# Designing a nanobody against a SnoaL-like protein

A binder that reaches into a partly polar, partly greasy site must displace water from both kinds of surface, filling nonpolar space while finding partners for the polar groups it buries. Here the binder is a nanobody, and the target is a SnoaL-like domain-containing protein from Pseudomonadota. All structures and outcomes below come from modelling, and none has been checked by experiment.

Target sequence: MSNQIEHQRISALLDREEIRILRQHYSELLDGNNAERMDEVFTEDAEVVVTVGSMKGIAAIKQSLADAYQQFDTQQRAHFPFVHAITNHNIIITGENSATGSCYLLDLVTDRPSAQHPFLLVGRYQDEYARVNGEWRIAKTALDVVWPHAESDK

Starting nanobody: QVQLVESGGGSVQAGGSLRLSCAASGRTISNYAMAWFRQAPGKERENVAVISNDGDSAYYAESVKGRFTISRDNAKNTVYLQMNSLKPEDTAVYYCAALVSWETNYAGPEGYGYWGQGTQVTVSS

Co-folded model of the target and the binder:
């Protein structure tokens, strides 16, 4: 049995688990109104891409998330009225310090009456990950809205 | 805080044109995707057009494609809606809005945190 092959498989397993935890940590920080801690999740020069634009660098990302929280939390709660649930997280290790992945986002609104469904959107993240100083971070993420479809996209 | 003020509304005959402006103050809009929404009496507010924060991409409701053009001038902190070939069905209050939540459906109103007070557009047959 080759120790090299087994070591590589174990290292890949550990890296995938750390990346899954990273993506969960993003949701925890986001839902907990912790925009100032997003350097725990993103690289310094990270890029966020959405259909209607992009943000480059950790300062722009933090400011955008803080602006969003300020607009939506009129009751000054300790967290957003959302749950960002992540599922189907596929991860591909592409090098010692690099990986890619995808996952679905279930964005759930928590302050709707219980007679209404909670979904704001179903999305899909397309991610690039980098290991920086021994820690995995998101280097790039792109959000594609799976549902609802914008009528203007035709 | 961002304040948005629409102008350029009014009455026009069917087939005519109007240009709406949305002047922003308090903060530059260069980091926000910007949109126009409209609301006719008795109807829900609906998306008309969206423009990306850098101005490179624009998206339109099917009912206005080919007739309306959204644009922005970030140096003037202003967004425009050029409305050509106007129809009576375009009669509505038009609202300018800024998208503050990047993880949302840009065609729905939920991610827009700053709204103008609206400007009336009336198209007579």
């Amino acid at each position: 049995m080759s120790n090299q092959i087994e070591h590589q498989r174990i290292s890949a397993l550990l890296d995938r688990e750390e990346i899954r935890i990273l993506r969960q940590h993003y949701s925890e920080l986001l839902d907990g109104n912790n925009a100032e801690r997003m350097d725990e999740v993103f690289t310094e020069d990270a890029e966020v891409v959405v259909t209607v634009g992009s943000m480059k660098g950790i300062a722009a990302i933090k400011q955008s998330l803080a602006d969003a929280y300020q607009q939506f939390d009129t009751q000054q709660r300790a967290h957003f009225p959302f749950v960002h649930a992540i599922t189907n997280h596929n991860i591909i290790i592409t090098g010692e310090n690099s990986a890619t992945g995808s996952c679905y986002l279930l964005d759930l609104v928590t302050d709707r009456p219980s007679a209404q469904h909670p979904f704001l959107l179903v999305g899909r993240y397309q991610d690039e990950y980098a290991r920086v100083n021994g820690e995995w971070r998101i280097a790039k993420t792109a959000l594609d809205v799976v549902w609802p479809h914008a009528e203007s996209d035709k | 805080q961002v304040q948005l003020v629409e102008s350029g509304g009014g009455s026009v005959q069917a087939g005519g044109s109007l240009r709406l402006s949305c002047a922003a103050s308090g903060r530059t809009i260069s980091n926000y995707a910007m949109a126009w929404f409209r609301q006719a009496p008795g109807k829900e507010r609906e998306n008309v057009a969206v423009i990306s924060n850098d101005g490179d991409s624009a998206y339109y409701a099917e009912s206005v494609k080919g007739r309306f053009t959204i644009s922005r001038d970030n140096a003037k902190n202003t967004v425009y809606l050029q409305m050509n070939s106007l129809k009576p069905e375009d009669t509505a209050v038009y609202y300018c809005a800024a998208l503050v939540s990047w993880e949302t459906n840009y065609a729905g109103p939920e991610g827009y945190g700053y709204w103008g007070q609206g400007t009336q557009v009336t198209v007579s047959s």

Residues are numbered sequentially along each chain, without an antibody numbering scheme. Mutations are always in the nanobody, and the residues it contacts belong to the target. Each variant is built on and compared with the template, the best design so far.

1. Tyr59Thr, Thr104Val and Tyr114Ser come first. Tyr59, in CDR2, packs against target Thr51 and Val52 and hydrogen-bonds to the Thr51 backbone, while the two CDR3 residues only graze the target. The variant is predicted to impair binding. It has no reliable pose, so the cause is unclear.

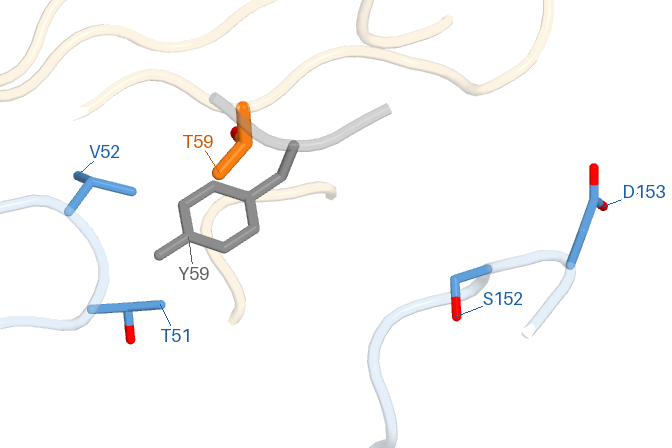
Tyr59Thr near target Thr51 and Val52, with the old side chain gray, the new one orange and target residues blue. Dashes in these pictures mark polar contacts in a single prediction; the text goes by what most predictions agree on, which may be fewer bonds.

2. Arg27Tyr, Trp102Tyr and Tyr106Ser alter a CDR1 salt bridge to target Asp67, a CDR3 ring lying against Val48, Val50, Met55 and Leu65, and another against Thr51 and Val52. The set is predicted to be very harmful. No convincing pose emerges, and any of the three could be responsible.

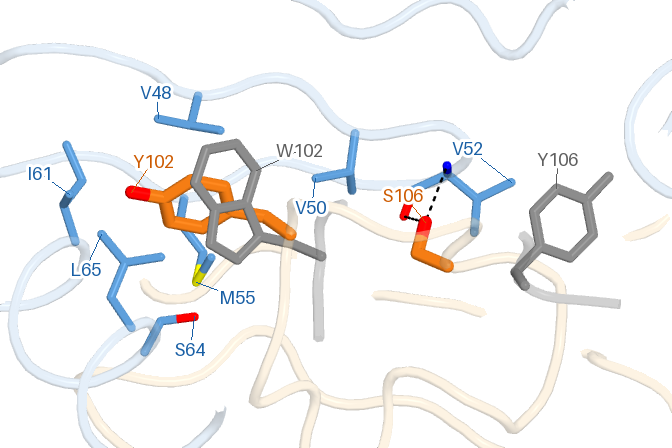
Trp102Tyr and Tyr106Ser with target Val48, Val50, Val52, Met55 and Leu65.

3. Ile29Ser, Ala107Tyr and Gly108Arg replace residues of which only Ala107 steadily touches the target, at Ala150. The variant scores level with the template and is not kept. Tyr107 hydrogen-bonds to the target backbone from Pro148 to Ala150, and Arg108 pairs with Asp153. These contacts may only repay the cost of shedding water.

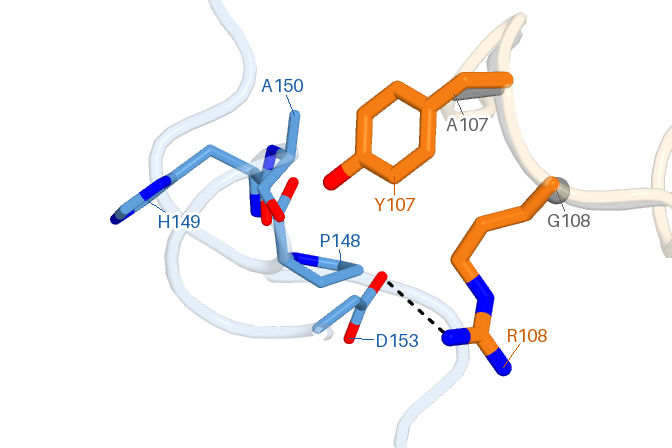
Ala107Tyr and Gly108Arg beside target Pro148, His149, Ala150 and Asp153.

4. Ser101Lys lengthens a CDR3 residue that rests on target Phe72. It is predicted to improve binding, and the variant becomes the template. Lysine packs against Phe72, Phe82 and Leu120, hydrogen-bonds to His84 and forms a salt bridge with target Asp107. Its hydrocarbon stem and charged tip probably suit this mixed surface.

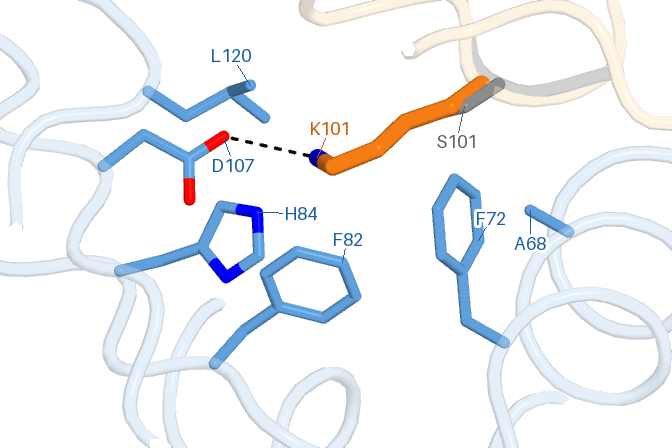
Ser101Lys among target Phe72, Phe82, His84, Asp107 and Leu120.

5. Val100Trp enlarges a CDR3 residue set against target Ala68, Gln71 and Phe72. The change is expected to hurt. Tryptophan reaches only the same partners, while nanobody contacts with Val52 and Ala150 are lost elsewhere, suggesting that its bulk shifts the binder.

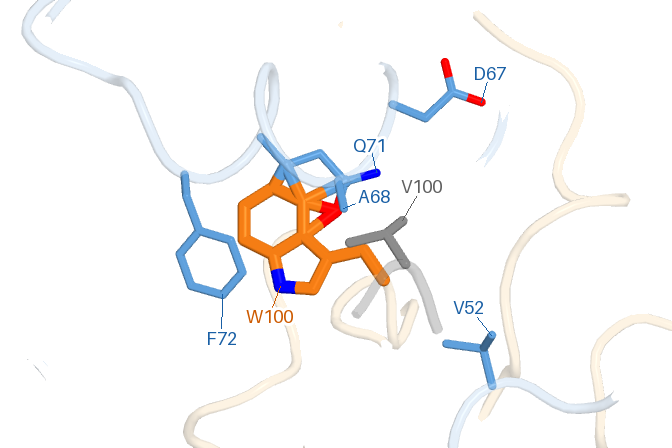
Val100Trp against target Ala68, Gln71 and Phe72.

6. Asn105Ile, Tyr106Arg and Ala107Tyr rewrite a CDR3 stretch touching target Pro148, Thr51, Val52 and Ala150. The combination is computed to be favorable, and all three enter the template. Ile105 meets Pro148, Arg106 meets Thr51 and Tyr107 meets Ala150. Nanobody Leu99 now reaches Thr51 and Val52, and Trp102 reaches Phe42, although CDR2 loses some contacts. The loop may be better seated, but no single mutation can claim the credit.

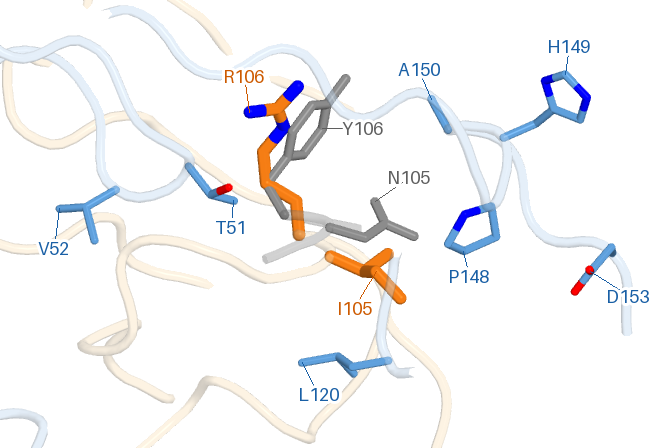
Asn105Ile and Tyr106Arg near target Thr51, Val52 and Pro148.

7. Ser52Asp, Tyr107His and Tyr114Phe change a CDR2 serine brushing target Val52, the ring on Ala150, and a tyrosine hydrogen-bonded to Asp67 and Gln71. This variant scores below the template. Asp52 touches target Gly53 and His107 stays on Ala150, while Phe114 still packs on Gln71 but loses its hydrogen bonds. The missing hydroxyl is one plausible cost.

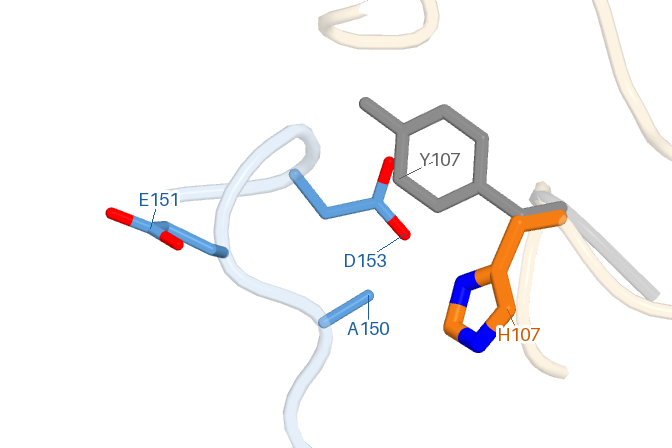
Tyr107His beside target Ala150, Glu151 and Asp153.

8. Tyr32Arg, Trp102Leu and Tyr112Lys are combined. Tyr32, in CDR1, hydrogen-bonds to target Asp67, and Tyr112 skims Phe72. Trp102 fills a pocket lined by Tyr26, Phe42, Val48, Val50, Met55, Ile61, Ser64 and Leu65, hydrogen-bonding to Thr51 and Ser64. The mutations are predicted to impair binding severely. The pose is uncertain, but leucine may underfill the pocket.

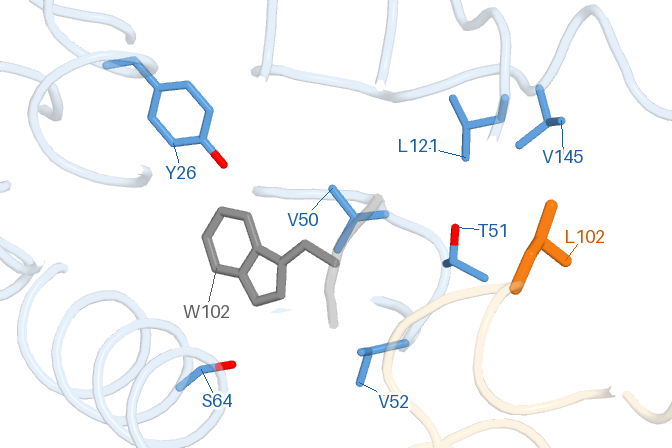
Trp102Leu, overlaid on the template's pose, near target Tyr26, Val50, Thr51 and Ser64.

9. Trp102Tyr alone puts a smaller ring in that pocket. It is predicted to be harmful. Tyrosine hydrogen-bonds to target Tyr26 and still touches Val48, Val50, Met55 and Leu65, but gives up Phe42, Ile61, Ser64 and the bonds to Thr51. Nanobody Asn53 also loses its backbone bond to Val52. The larger indole apparently fits better.

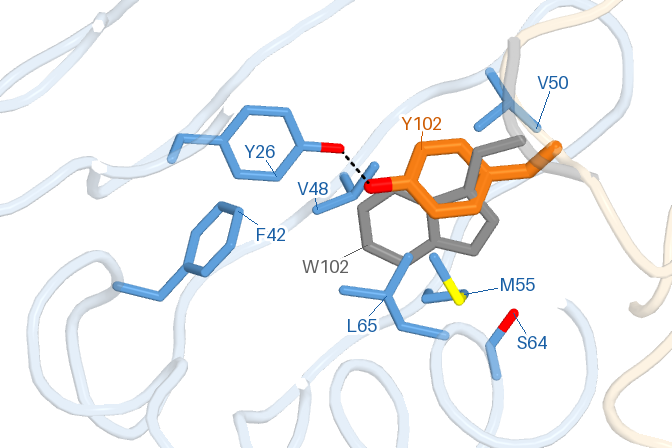
Trp102Tyr among target Tyr26, Phe42, Val48, Val50, Met55 and Leu65.

10. Arg27Tyr, Tyr32Phe and Tyr112Pro replace two partners of target Asp67 and a light contact with Phe72. The variant scores far below the template and yields no dependable pose. Lost polar contacts could explain this, as could proline distorting CDR3.

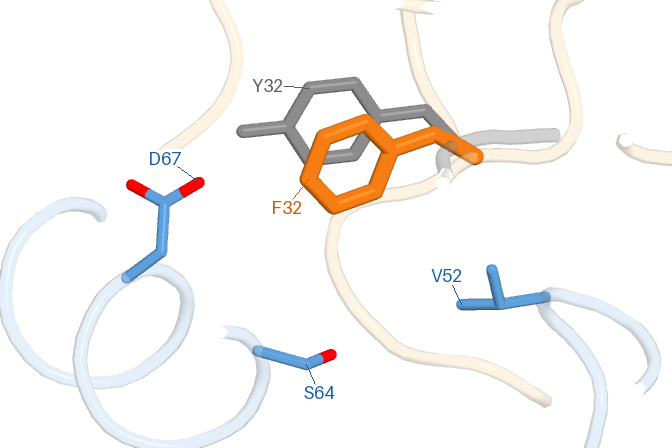
Tyr32Phe, overlaid on the template's pose, near target Val52, Ser64 and Asp67.

11. Leu99Phe introduces a ring where CDR3 leans on target Thr51 and Val52. It is computed to be strongly unfavorable. The model cannot place the binder with confidence; perhaps this version of the loop cannot accommodate the ring.

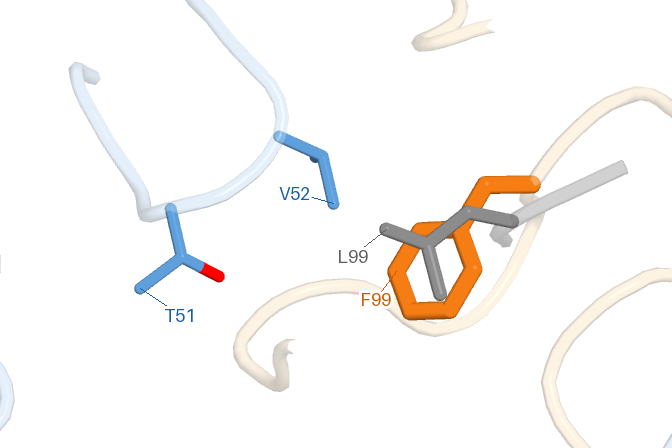
Leu99Phe beside target Thr51 and Val52.

12. Val100Leu, Trp102Gly and Gly113Lys alter the contact with target Ala68, Gln71 and Phe72, the pocket residue, and a glycine grazing Gln71 and Phe72. Together they are expected to hurt badly. No trustworthy pose results, and emptying the pocket is a likely contributor.

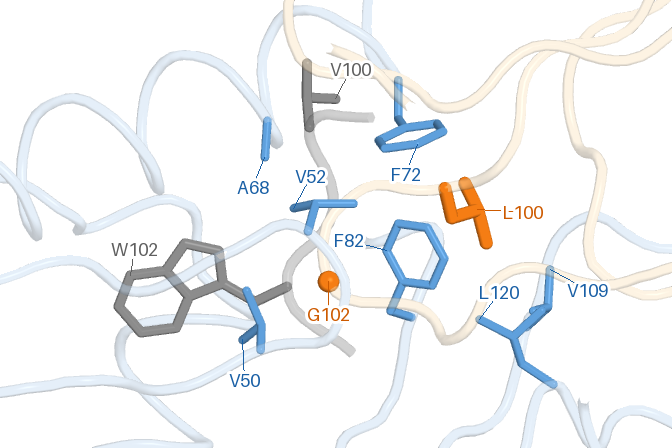
Trp102Gly and Val100Leu near target Val50, Val52, Ala68 and Phe72.

13. Tyr32Leu, Trp102Tyr and Gly111Ser change a partner of target Asp67, the pocket ring, and a glycine just reaching Phe72. The computed effect is highly unfavorable. Leu32 makes no steady contact, Tyr102 sits as in variant 9, and Ser111 still grazes Phe72. The drop exceeds that of Trp102Tyr alone, so the other mutations probably add to it.

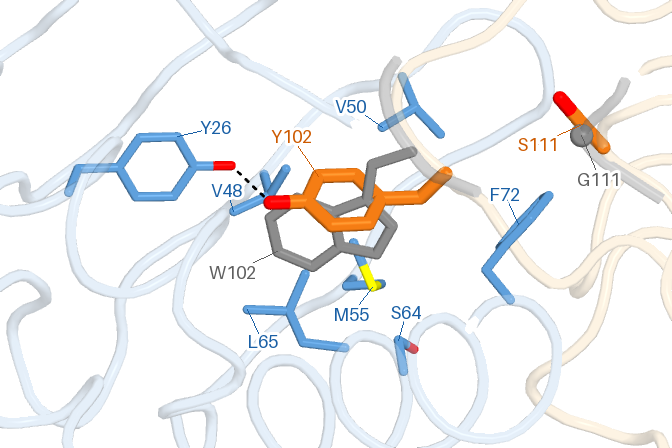
Trp102Tyr and Gly111Ser with target Tyr26, Val48, Met55, Leu65 and Phe72.

14. Gly108Arg adds a charge at a CDR3 position with no steady target contact. It is predicted to be harmless but no help, so the template stands. Arginine rests on target Pro148 and Tyr107 gains a hydrogen bond to the His149 backbone, apparently for little net return.

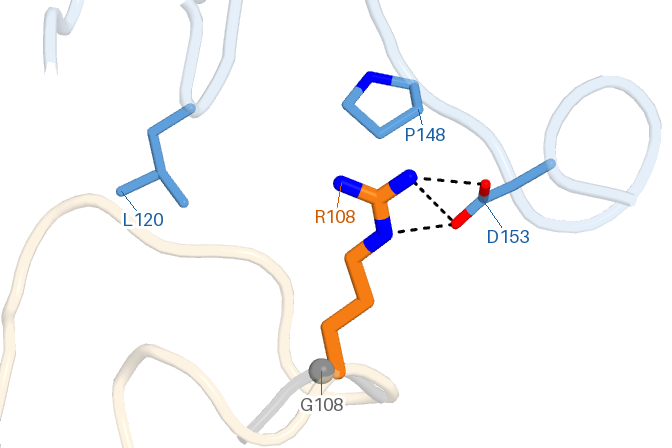
Gly108Arg near target Leu120, Pro148 and Asp153.

15. Leu99Phe, Gly108Arg and Gly111Ala combine changes at the Thr51 and Val52 contact, the free glycine, and the glycine near target Phe72. The set is predicted to be helpful and becomes the template. Phe99 keeps leucine's partners, Arg108 forms a salt bridge with Asp153, and Ala111 has no steady contact. Arg106 and Tyr107 gain bonds to the target backbone, while Tyr32 loses its bond to Asp67. Given variants 11 and 14, the benefit seems to depend on context: replacing the glycines may reshape the loop enough to admit phenylalanine.

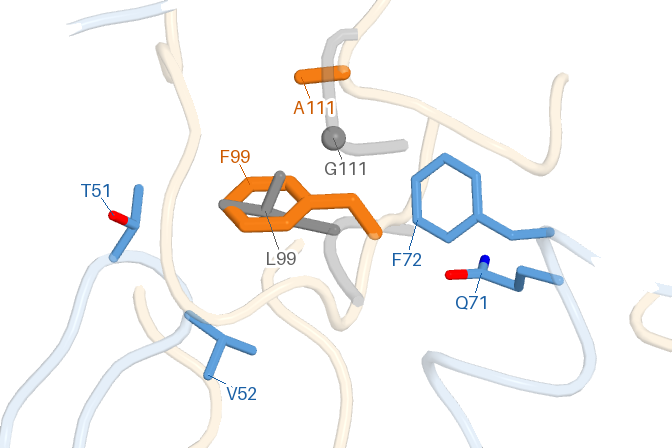
Leu99Phe and Gly111Ala with target Thr51, Val52, Gln71 and Phe72.

16. Tyr32Phe, Phe99Met and Thr104Gly change a residue now only brushing target Val52 and Asp67, the ring on Thr51 and Val52, and a threonine packed on and backbone-bonded to Thr51. The variant scores below the template. Phe32 touches Asp67, Met99 keeps both partners, and Gly104 keeps the bond but loses the packing. A looser loop may be the cost.

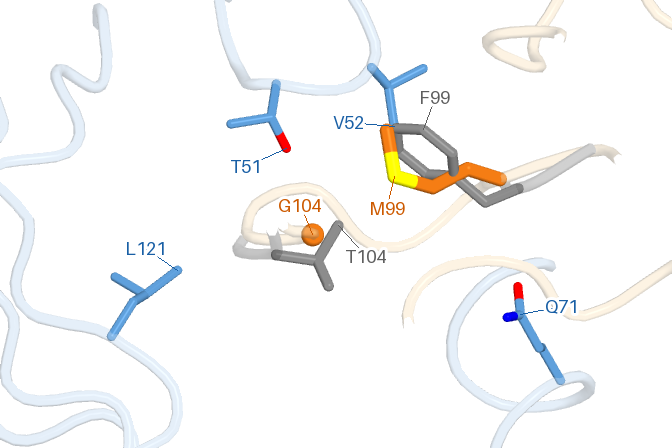
Phe99Met and Thr104Gly near target Thr51, Val52 and Leu121.

17. Tyr32Lys places a positive charge at that slight contact with target Val52 and Asp67. Binding is predicted to be greatly impaired, and the pose is unreliable. Tyrosine's sparse contacts do not explain this; its ring may support the nanobody's own loops.

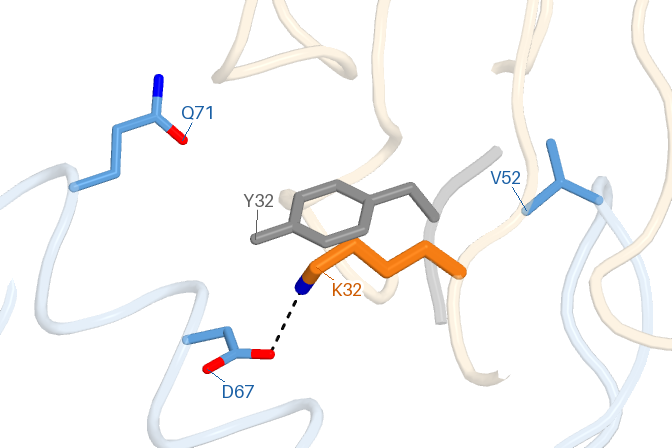
Tyr32Lys near target Val52, Asp67 and Gln71.

18. Ala33Leu enlarges a CDR1 residue packed against target Val52. It is expected to hurt considerably. No credible pose is found, possibly because leucine has too little room.

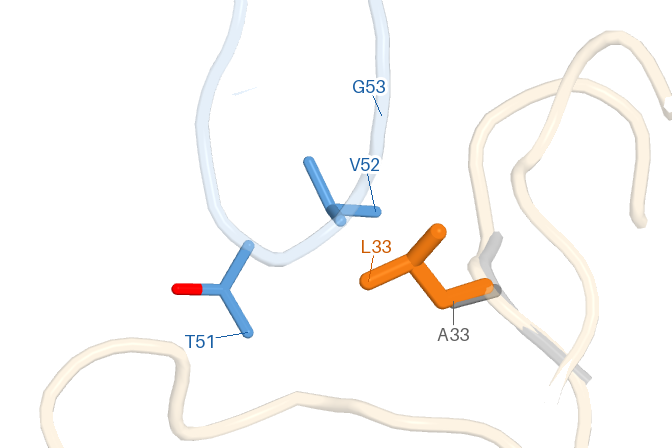
Ala33Leu, overlaid on the template's pose, beside target Thr51, Val52 and Gly53.

The best design overall is variant 15, which scores far above the start and has a confidently predicted interface. It carries Leu99Phe, Ser101Lys, Asn105Ile, Tyr106Arg, Ala107Tyr, Gly108Arg and Gly111Ala.

Final nanobody: QVQLVESGGGSVQAGGSLRLSCAASGRTISNYAMAWFRQAPGKERENVAVISNDGDSAYYAESVKGRFTISRDNAKNTVYLQMNSLKPEDTAVYYCAAFVKWETIRYRPEAYGYWGQGTQVTVSS

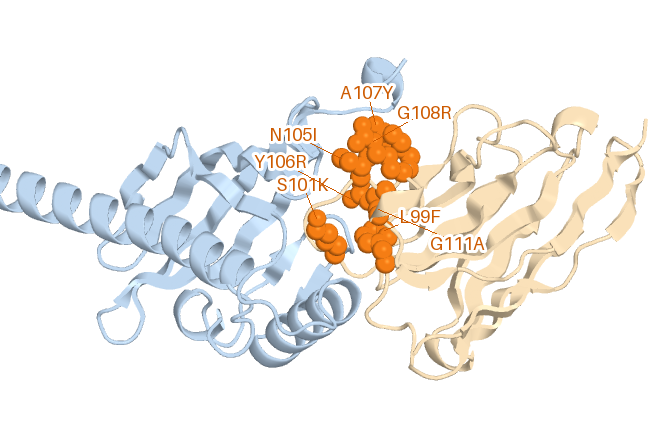
The final complex, with the target pale blue, the nanobody pale orange and side chains that differ from the start as orange spheres.

The predictions favor an interface carried mainly by CDR3. Trp102 fills the nonpolar pocket, and the untested Glu103 hydrogen-bonds to target Tyr26 and Tyr125. Lysine is preferred over serine at 101, although the final model retains only its Phe72 contact, and compact valine over tryptophan at 100. Nanobody Ala33, Asn53, Phe99, Thr104 and Arg106 surround target Thr51 and Val52. Ile105, Tyr107 and Arg108 offer nonpolar packing, hydrogen bonds and positive charge to the stretch from Pro148 to Asp153, while Arg27 pairs with target Asp67.

The predictions argue against shrinking nanobody Trp102, enlarging Ala33 or replacing Tyr32 with lysine. They favor Phe99 only alongside Arg108 and Ala111, so these three are best carried together.